# Designing a minibinder for a Roseburia DUF3848 protein

A valine at the end of a helix offers a small greasy foothold among acidic side chains on our target, a DUF3848 domain-containing protein from Roseburia. An 89-residue minibinder lays two helices across this site. All structures and binding effects here come from computation, not measurement.

Target sequence: MTLNEKVHYEYERFYLDMMRTSKENIFAHSDEIEAKKMLKKAILNKIKNMNEDEVESLLVEDNLLESAYHFLKEARWDNEAESFHQIVSQWLAALLKTDEV

Starting binder: SYEEQIEILKKKIAAVKKEIAVVRKKKKAERKKQKKNGKTPESKAKVRKLVQELAEKLKTLRELFDKLYKVEKKDLAEKAKTGKGGKNQ

Here is the predicted structure of the unmutated complex.
């Protein structure tokens, strides 16, 4: 499984797990569903330009999509002026910096 | 059960991740030495061995994630049948 395939399957697993719940629960999580769809696309685009060490750092993560989503929620809570793509870039930088230690 | 299989695979993944972390740190340290002191034949051989070891462990990790995904998908399918079929109360 490539890094691209890993990201795709993380969304598929989340989506299938969400769609087996009640209609009310699905509607309550509509923002998360859309946010994770956007995150999947953004992460796949970022992967195109990654070096070997960056790819290795992402391959070892259990759930990239969940990590990115939690970061997105916290960033939007603290700073409303930053764009979605700026937040995704900050998440990736933070994740890669943590792996160095 | 699928839940037991998932737990076993998660434990194997955690163990391989720890091994990968050790090898990655060794590779990064050796590349730092190369940047500082230059590349020798001995230094190049050490990095090549670490790169090969890392590639093998990453292959194992990708195979374990693939197995985990397949079992998780079966587990979710089974839970969907139980959740939708058990509404007689």
């Amino acid at each position: 499984m490539t890094l691209n395939e890993k990201v795709h399957y993380e969304y598929e697993r989340f989506y299938l797990d969400m769609m087996r719940t009640s209609k009310e629960n699905i509607f309550a999580h509509s923002d998360e569903i859309e946010a994770k769809k956007m995150l999947k696309k953004a992460i796949l685009n970022k992967i195109k330009n990654m070096n070997e060490d960056e790819v290795e750092s992402l391959l070892v993560e259990d759930n990239l999509l969940e990590s990115a989503y939690h970061f997105l929620k916290e960033a939007r809570w603290d700073n409303e002026a930053e764009s979605f793509h700026q937040i995704v870039s900050q998440w990736l930088a933070a994740l890669l910096k943590t792996d160095e230690v | 059960s699928y839940e037991e299989q998932i737990e076993i695979l998660k434990k194997k993944i955690a163990a391989v991740k720890k091994e990968i972390a050790v090898v990655r740190k060794k590779k990064k340290a050796e590349r730092k030495k190369q940047k500082k002191n230059g590349k020798t034949p001995e230094s190049k051989a050490k990095v090549r061995k670490l790169v090969q070891e890392l590639a093998e462990k990453l292959k194992t990790l990708r195979e374990l994630f693939d197995k985990l995904y397949k079992v998780e998908k079966k587990d979710l399918a089974e839970k969907a049948k139980t959740g939708k079929g058990g509404k007689n109360q």

Each round makes replacements in the best design so far and is judged against it. Residues belong to the binder unless marked as the target's.

## The second helix and the target's nonpolar patch

Round 1. Problem: L54G, L61F and R62D are made together. L54 rests against target E56, L61 against target V60, and R62 against target M1 and L59. Is the predicted effect on affinity positive, negative or null?

Solution: Strongly negative, and the trio is dropped. The binder can no longer be placed reliably. Lost packing, a bulky ring or an acid near an acidic surface could each be responsible.

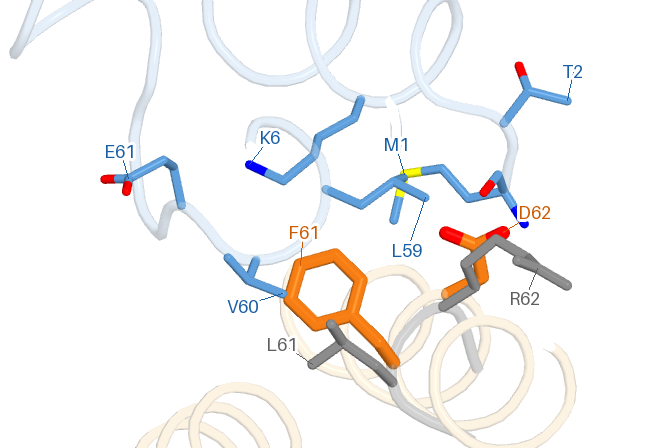
L61F and R62D, laid onto the earlier pose near target M1, L59 and V60, with old side chains gray, new ones orange and target residues blue. Each close-up shows one of several predicted models, with close polar atoms joined by dashes; the discussion ignores those that don't recur across predictions.

Round 2. Problem: K49 has no lasting contact with the target. Evaluate K49A: is the modelled binder better, worse or equivalent?

Solution: Equivalent, so K49 stays. Alanine makes no contact either, which probably explains the indifference.

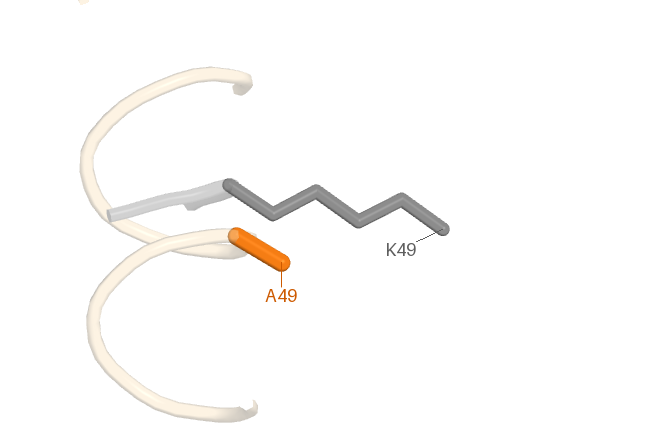
K49A, with no target residue close enough to draw.

Round 3. Problem: F65 lies against target K6. Any predicted binding penalty or bonus from F65Y?

Solution: Neither, and F65 stays. Tyrosine keeps that contact and adds a hydrogen bond to the backbone of target L59. The bond may only repay the cost of taking a hydroxyl out of water.

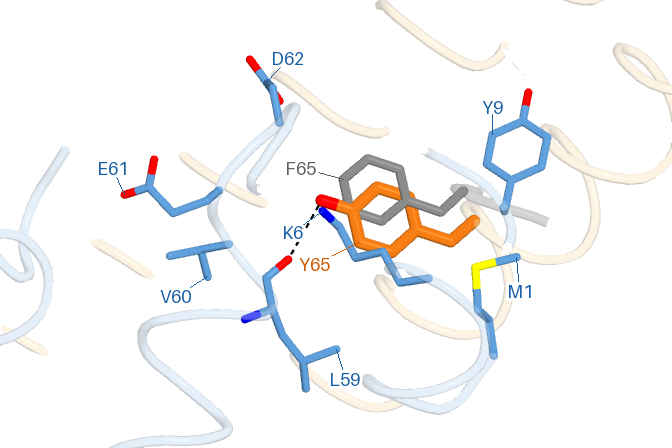
F65Y beside target K6, L59 and D62.

Round 4. Problem: If F65W went in at that same contact with target K6, would the modelled complex be more or less stable?

Solution: More stable, and W65 is carried forward. It touches target K6 and D62 and hydrogen-bonds to the backbone of target L59, while L76 gains contact with target R13. Tyrosine also bonded to that backbone, so the broader ring is the likelier source of the gain.

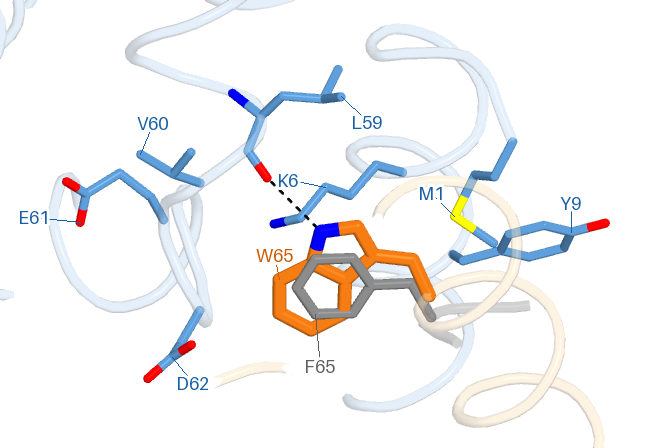
F65W beside target K6, L59 and D62.

## The first helix and the outer contacts

Round 5. Problem: K25 only grazes target V101. Could you say whether K25R is predicted to favor binding?

Solution: It is neutral and is not kept. Arginine finds no lasting partner, suggesting that this position is peripheral.

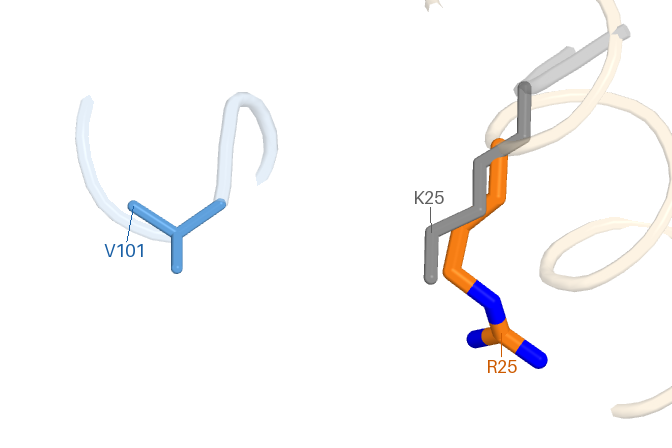
K25R near target V101.

Round 6. Problem: K17Y and L76A accompany K25R, at the edge by target V101. K17 touches target V60, hydrogen-bonds to its backbone and forms a salt bridge with target D62. L76 touches target R13 and D17. Which way does predicted affinity move?

Solution: Sharply down, with no dependable placement, and the set is discarded. K25R was neutral alone, so suspicion falls on losing the lysine's charge, the leucine's bulk or both.

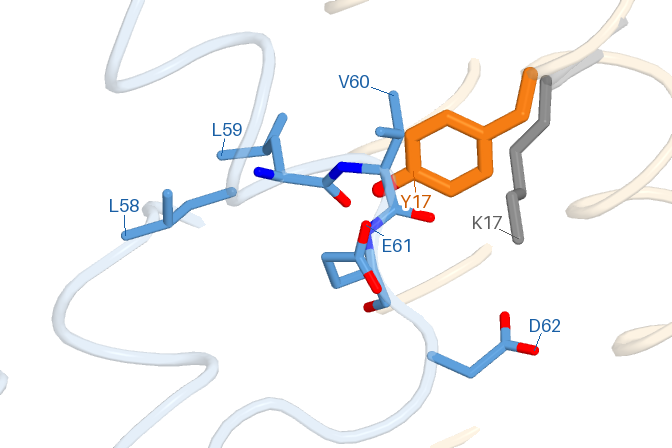
K17Y, laid onto the earlier pose near target V60 and D62.

## Along the second helix

Round 7. Problem: R62 touches target M1 and L59, Y69 covers target M1, K6 and Y9, and K79 meets target R20. Evaluate R62K, Y69S and K79Y together: a better, worse or equivalent binder in the model?

Solution: Far worse, and none is kept. K62 only brushes its partners, S69 retains just target Y9, and Y79 still meets target R20. L76 trades target R13 for target L16, and K28 gains a salt bridge to target D99. Thinner packing around target M1 is a plausible cause, though no replacement is isolated.

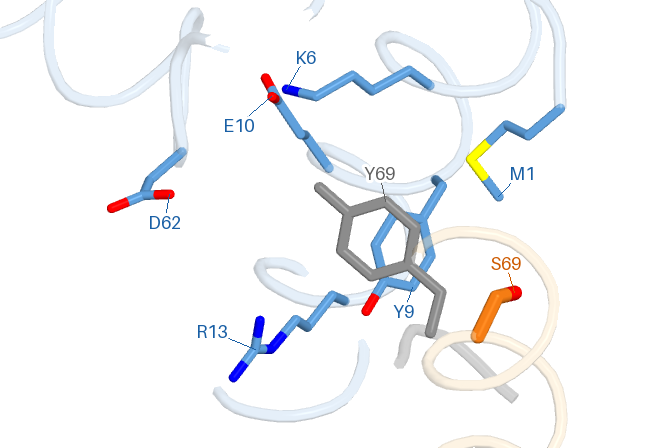
Y69S near target M1, K6 and Y9.

Round 8. Problem: D66 grazes target M1, K73 forms a salt bridge with target E12, and A77 has no regular partner. Any predicted penalty or bonus from D66E, K73V and A77E?

Solution: A bonus, and all three are carried forward. The longer E66 lies against target M1 and hydrogen-bonds to its backbone. V73 gives up the salt bridge and joins L76 against target L16, while E77 has no partner. K87 also approaches the like-charged target R20. Extra packing at both spots may outweigh the lost bridge, but the credit cannot be divided.

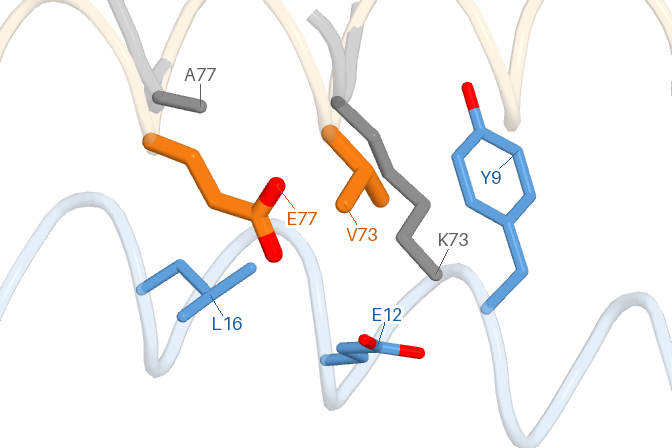
K73V and A77E near target Y9, E12 and L16.

Round 9. Problem: I13 and E63 make no consistent target contact, while R62 touches target M1 and L59. With I13R, R62Q and E63G, would the modelled complex be more or less stable?

Solution: Less stable, so the set is dropped. R13 forms a salt bridge with target D62, and Q62 keeps its position's contacts while adding hydrogen bonds to the backbone of target M1. However, K17 loses its packing against target V60, and K87 leaves target R20. G63 touches nothing but may loosen the helix. New polar bonds do not guarantee a gain.

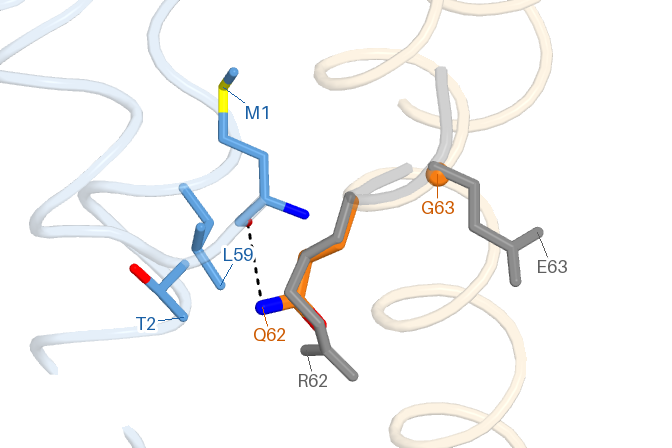
R62Q and E63G near target M1, T2 and L59.

Round 10. Problem: R62I alone puts a nonpolar side chain where arginine meets target M1 and L59. Would you expect a favorable change in computed binding?

Solution: No, it is very unfavorable, and R62 stays. Isoleucine touches both partners, but Y69 loses target M1, and L76 loses target R13 and L16. The short, branched side chain may shift how the whole helix sits.

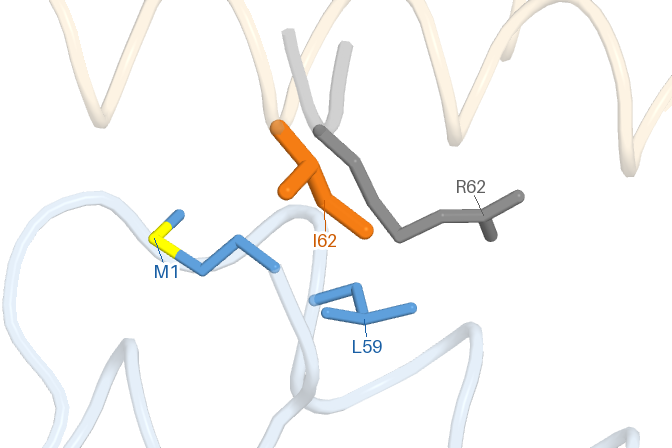
R62I beside target M1 and L59.

Round 11. Problem: L61 nestles against target L59 and V60. Is the effect of L61A on predicted affinity positive, negative or null?

Solution: Strongly negative, so L61 stays. No reliable complex emerges. Alanine presumably leaves a gap over the nonpolar patch, which suggests that leucine is an anchor.

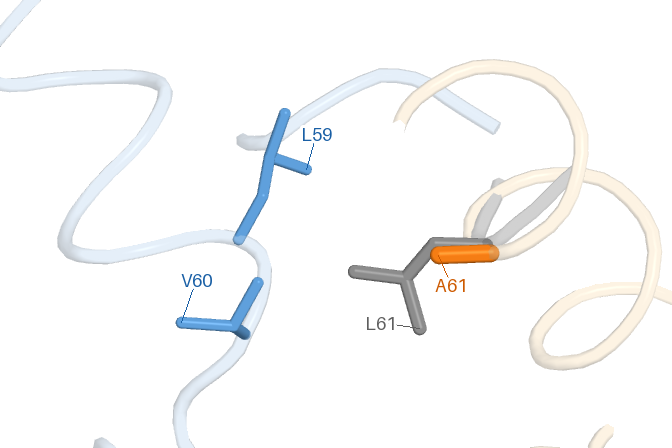
L61A beside target L59 and V60.

## The acidic patch and the neighboring helix face

Round 12. Problem: K27 forms salt bridges with target D53 and E56. Evaluate K27R: is the predicted binder better, worse or equivalent?

Solution: Better, and R27 is carried forward. Both bridges remain, while K87 loses its packing against target R20. The partners alone do not explain the gain, but arginine's broad charged tip may span two carboxylates more comfortably.

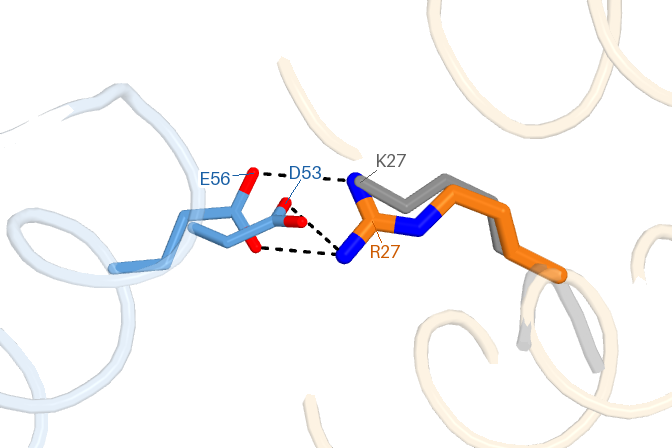
K27R beside target D53 and E56.

Round 13. Problem: R62 touches target M1 and L59, E72 forms a salt bridge with target R13, and K79 meets target R20. Any predicted penalty or bonus from R62I, E72V and K79Q?

Solution: A heavy penalty, with no trustworthy placement, and none is kept. R62I was already costly alone, and removing the acid opposite target R13 may add to the damage.

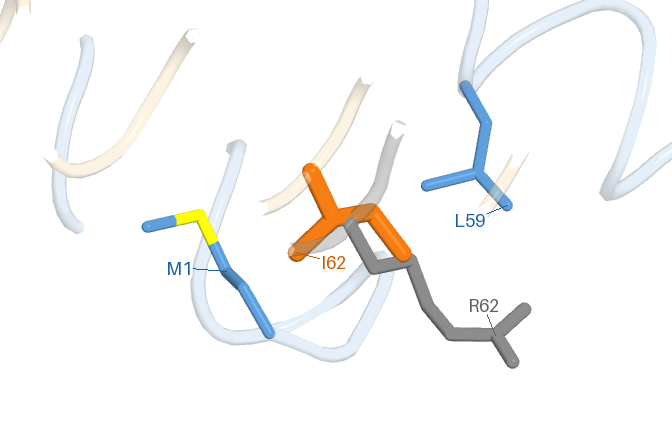
R62I near target M1 and L59.

Round 14. Problem: R27 bridges target D53 and E56. With R27N, would the modelled complex be more or less stable?

Solution: Less stable, and R27 stays. Asparagine reaches neither acid. R31 also loses its bridge to target D53, R24 its hydrogen bond to target S57, and K17 its packing against target V60. Together with the lysine and arginine results, this suggests that the position needs length and positive charge.

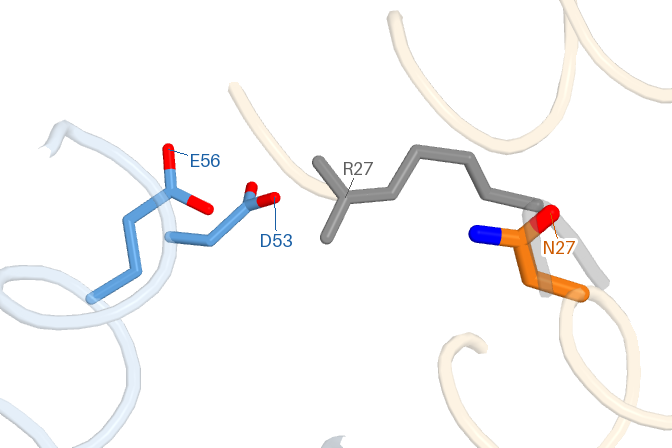
R27N near target D53 and E56.

Round 15. Problem: K28 hydrogen-bonds to the backbone of target E100, L58 rests against target E56, and R62 touches target M1 and L59. Could you say whether K28R, L58D and R62Q together are predicted to favor binding?

Solution: They are very unfavorable and are dropped. R28 only skims the target's tail, and D58 touches target L59 but sits near the like-charged target E56. Q62 again bonds to the backbone of target M1, while I20 gains contact with target V60 and W65 with target M1. Repulsion between the acids is a likely contributor, though it is not tested alone.

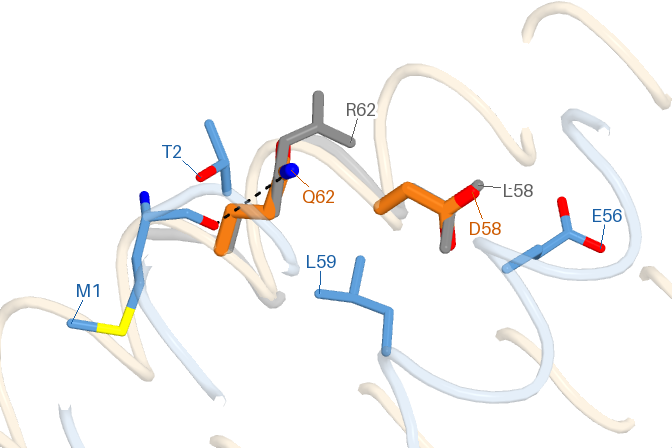
R62Q and L58D near target M1, E56 and L59.

## The end and middle of the second helix

Round 16. Problem: K81 has no lasting target partner. Is the predicted effect of K81A on affinity positive, negative or null?

Solution: Null, and K81 stays. Alanine also makes no contact, so this position seems to lie outside the interface. A new hydrogen bond from K28 to the backbone of target V101 brings no evident benefit.

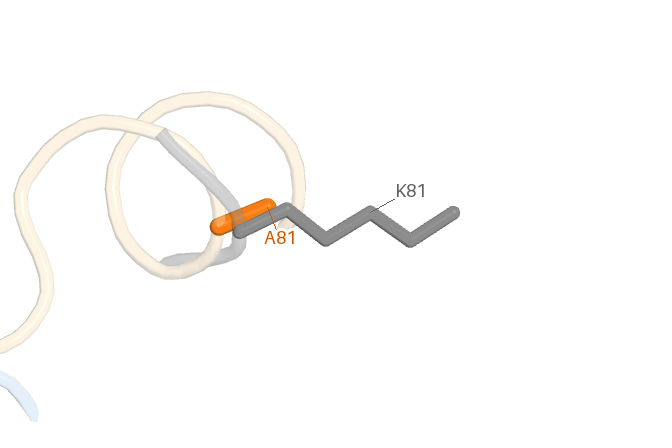
K81A, with no target residue close enough to draw.

Round 17. Problem: R62 still touches target M1 and L59, and the binder now carries R27. Evaluate R62I here: better, worse or equivalent in the model?

Solution: Worse, though less severely than before, and R62 stays. Isoleucine keeps both contacts and W65 gains one with target M1, but E66 loses its hydrogen bond to that residue's backbone. Again the cost appears to involve other binder residues.

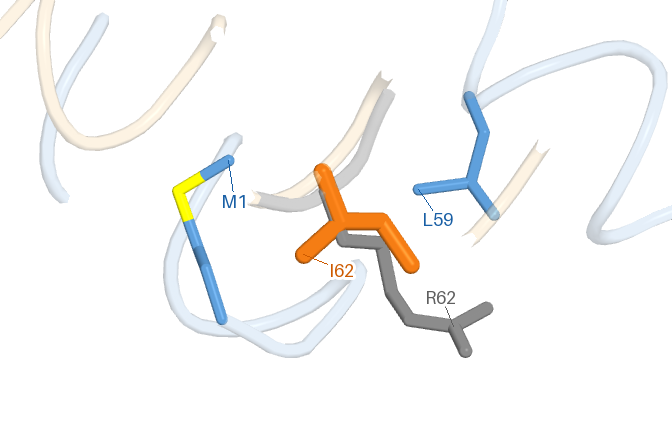
R62I beside target M1 and L59.

## What this target wants

The best design comes from round 12 and carries K27R, F65W, D66E, K73V and A77E. It is predicted to bind far better than the start, with a confidently modelled interface.

Final binder: SYEEQIEILKKKIAAVKKEIAVVRKKRKAERKKQKKNGKTPESKAKVRKLVQELAEKLKTLRELWEKLYKVEVKDLEEKAKTGKGGKNQ

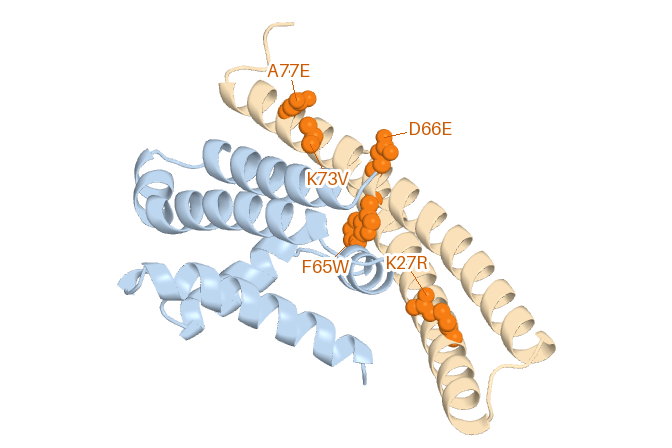
The final complex, with the target pale blue, the binder pale orange and side chains that differ from the start as orange spheres.

On the first helix, the predictions favor long, positive side chains. R24, R27 and R31 engage the acidic patch around target D53 and E56, with arginine preferred at 27. K17 bonds to the backbone of target V60 and pairs with target D62.

On the second helix, they favor close packing: leucine at 61 against target L59 and V60, arginine at 62 against target M1 and L59, and tryptophan at 65 between target K6 and D62. E66 and Y69 help cover target M1, E72 pairs with target R13, and V73 and L76 meet target L16, although these positions were changed only in groups.

The predictions argue against shrinking L61, putting isoleucine at 62, swapping R27 for a short neutral residue and, less certainly, placing an acid beside target E56. The replacements tried alone at the peripheral positions 25, 49 and 81 make little predicted difference.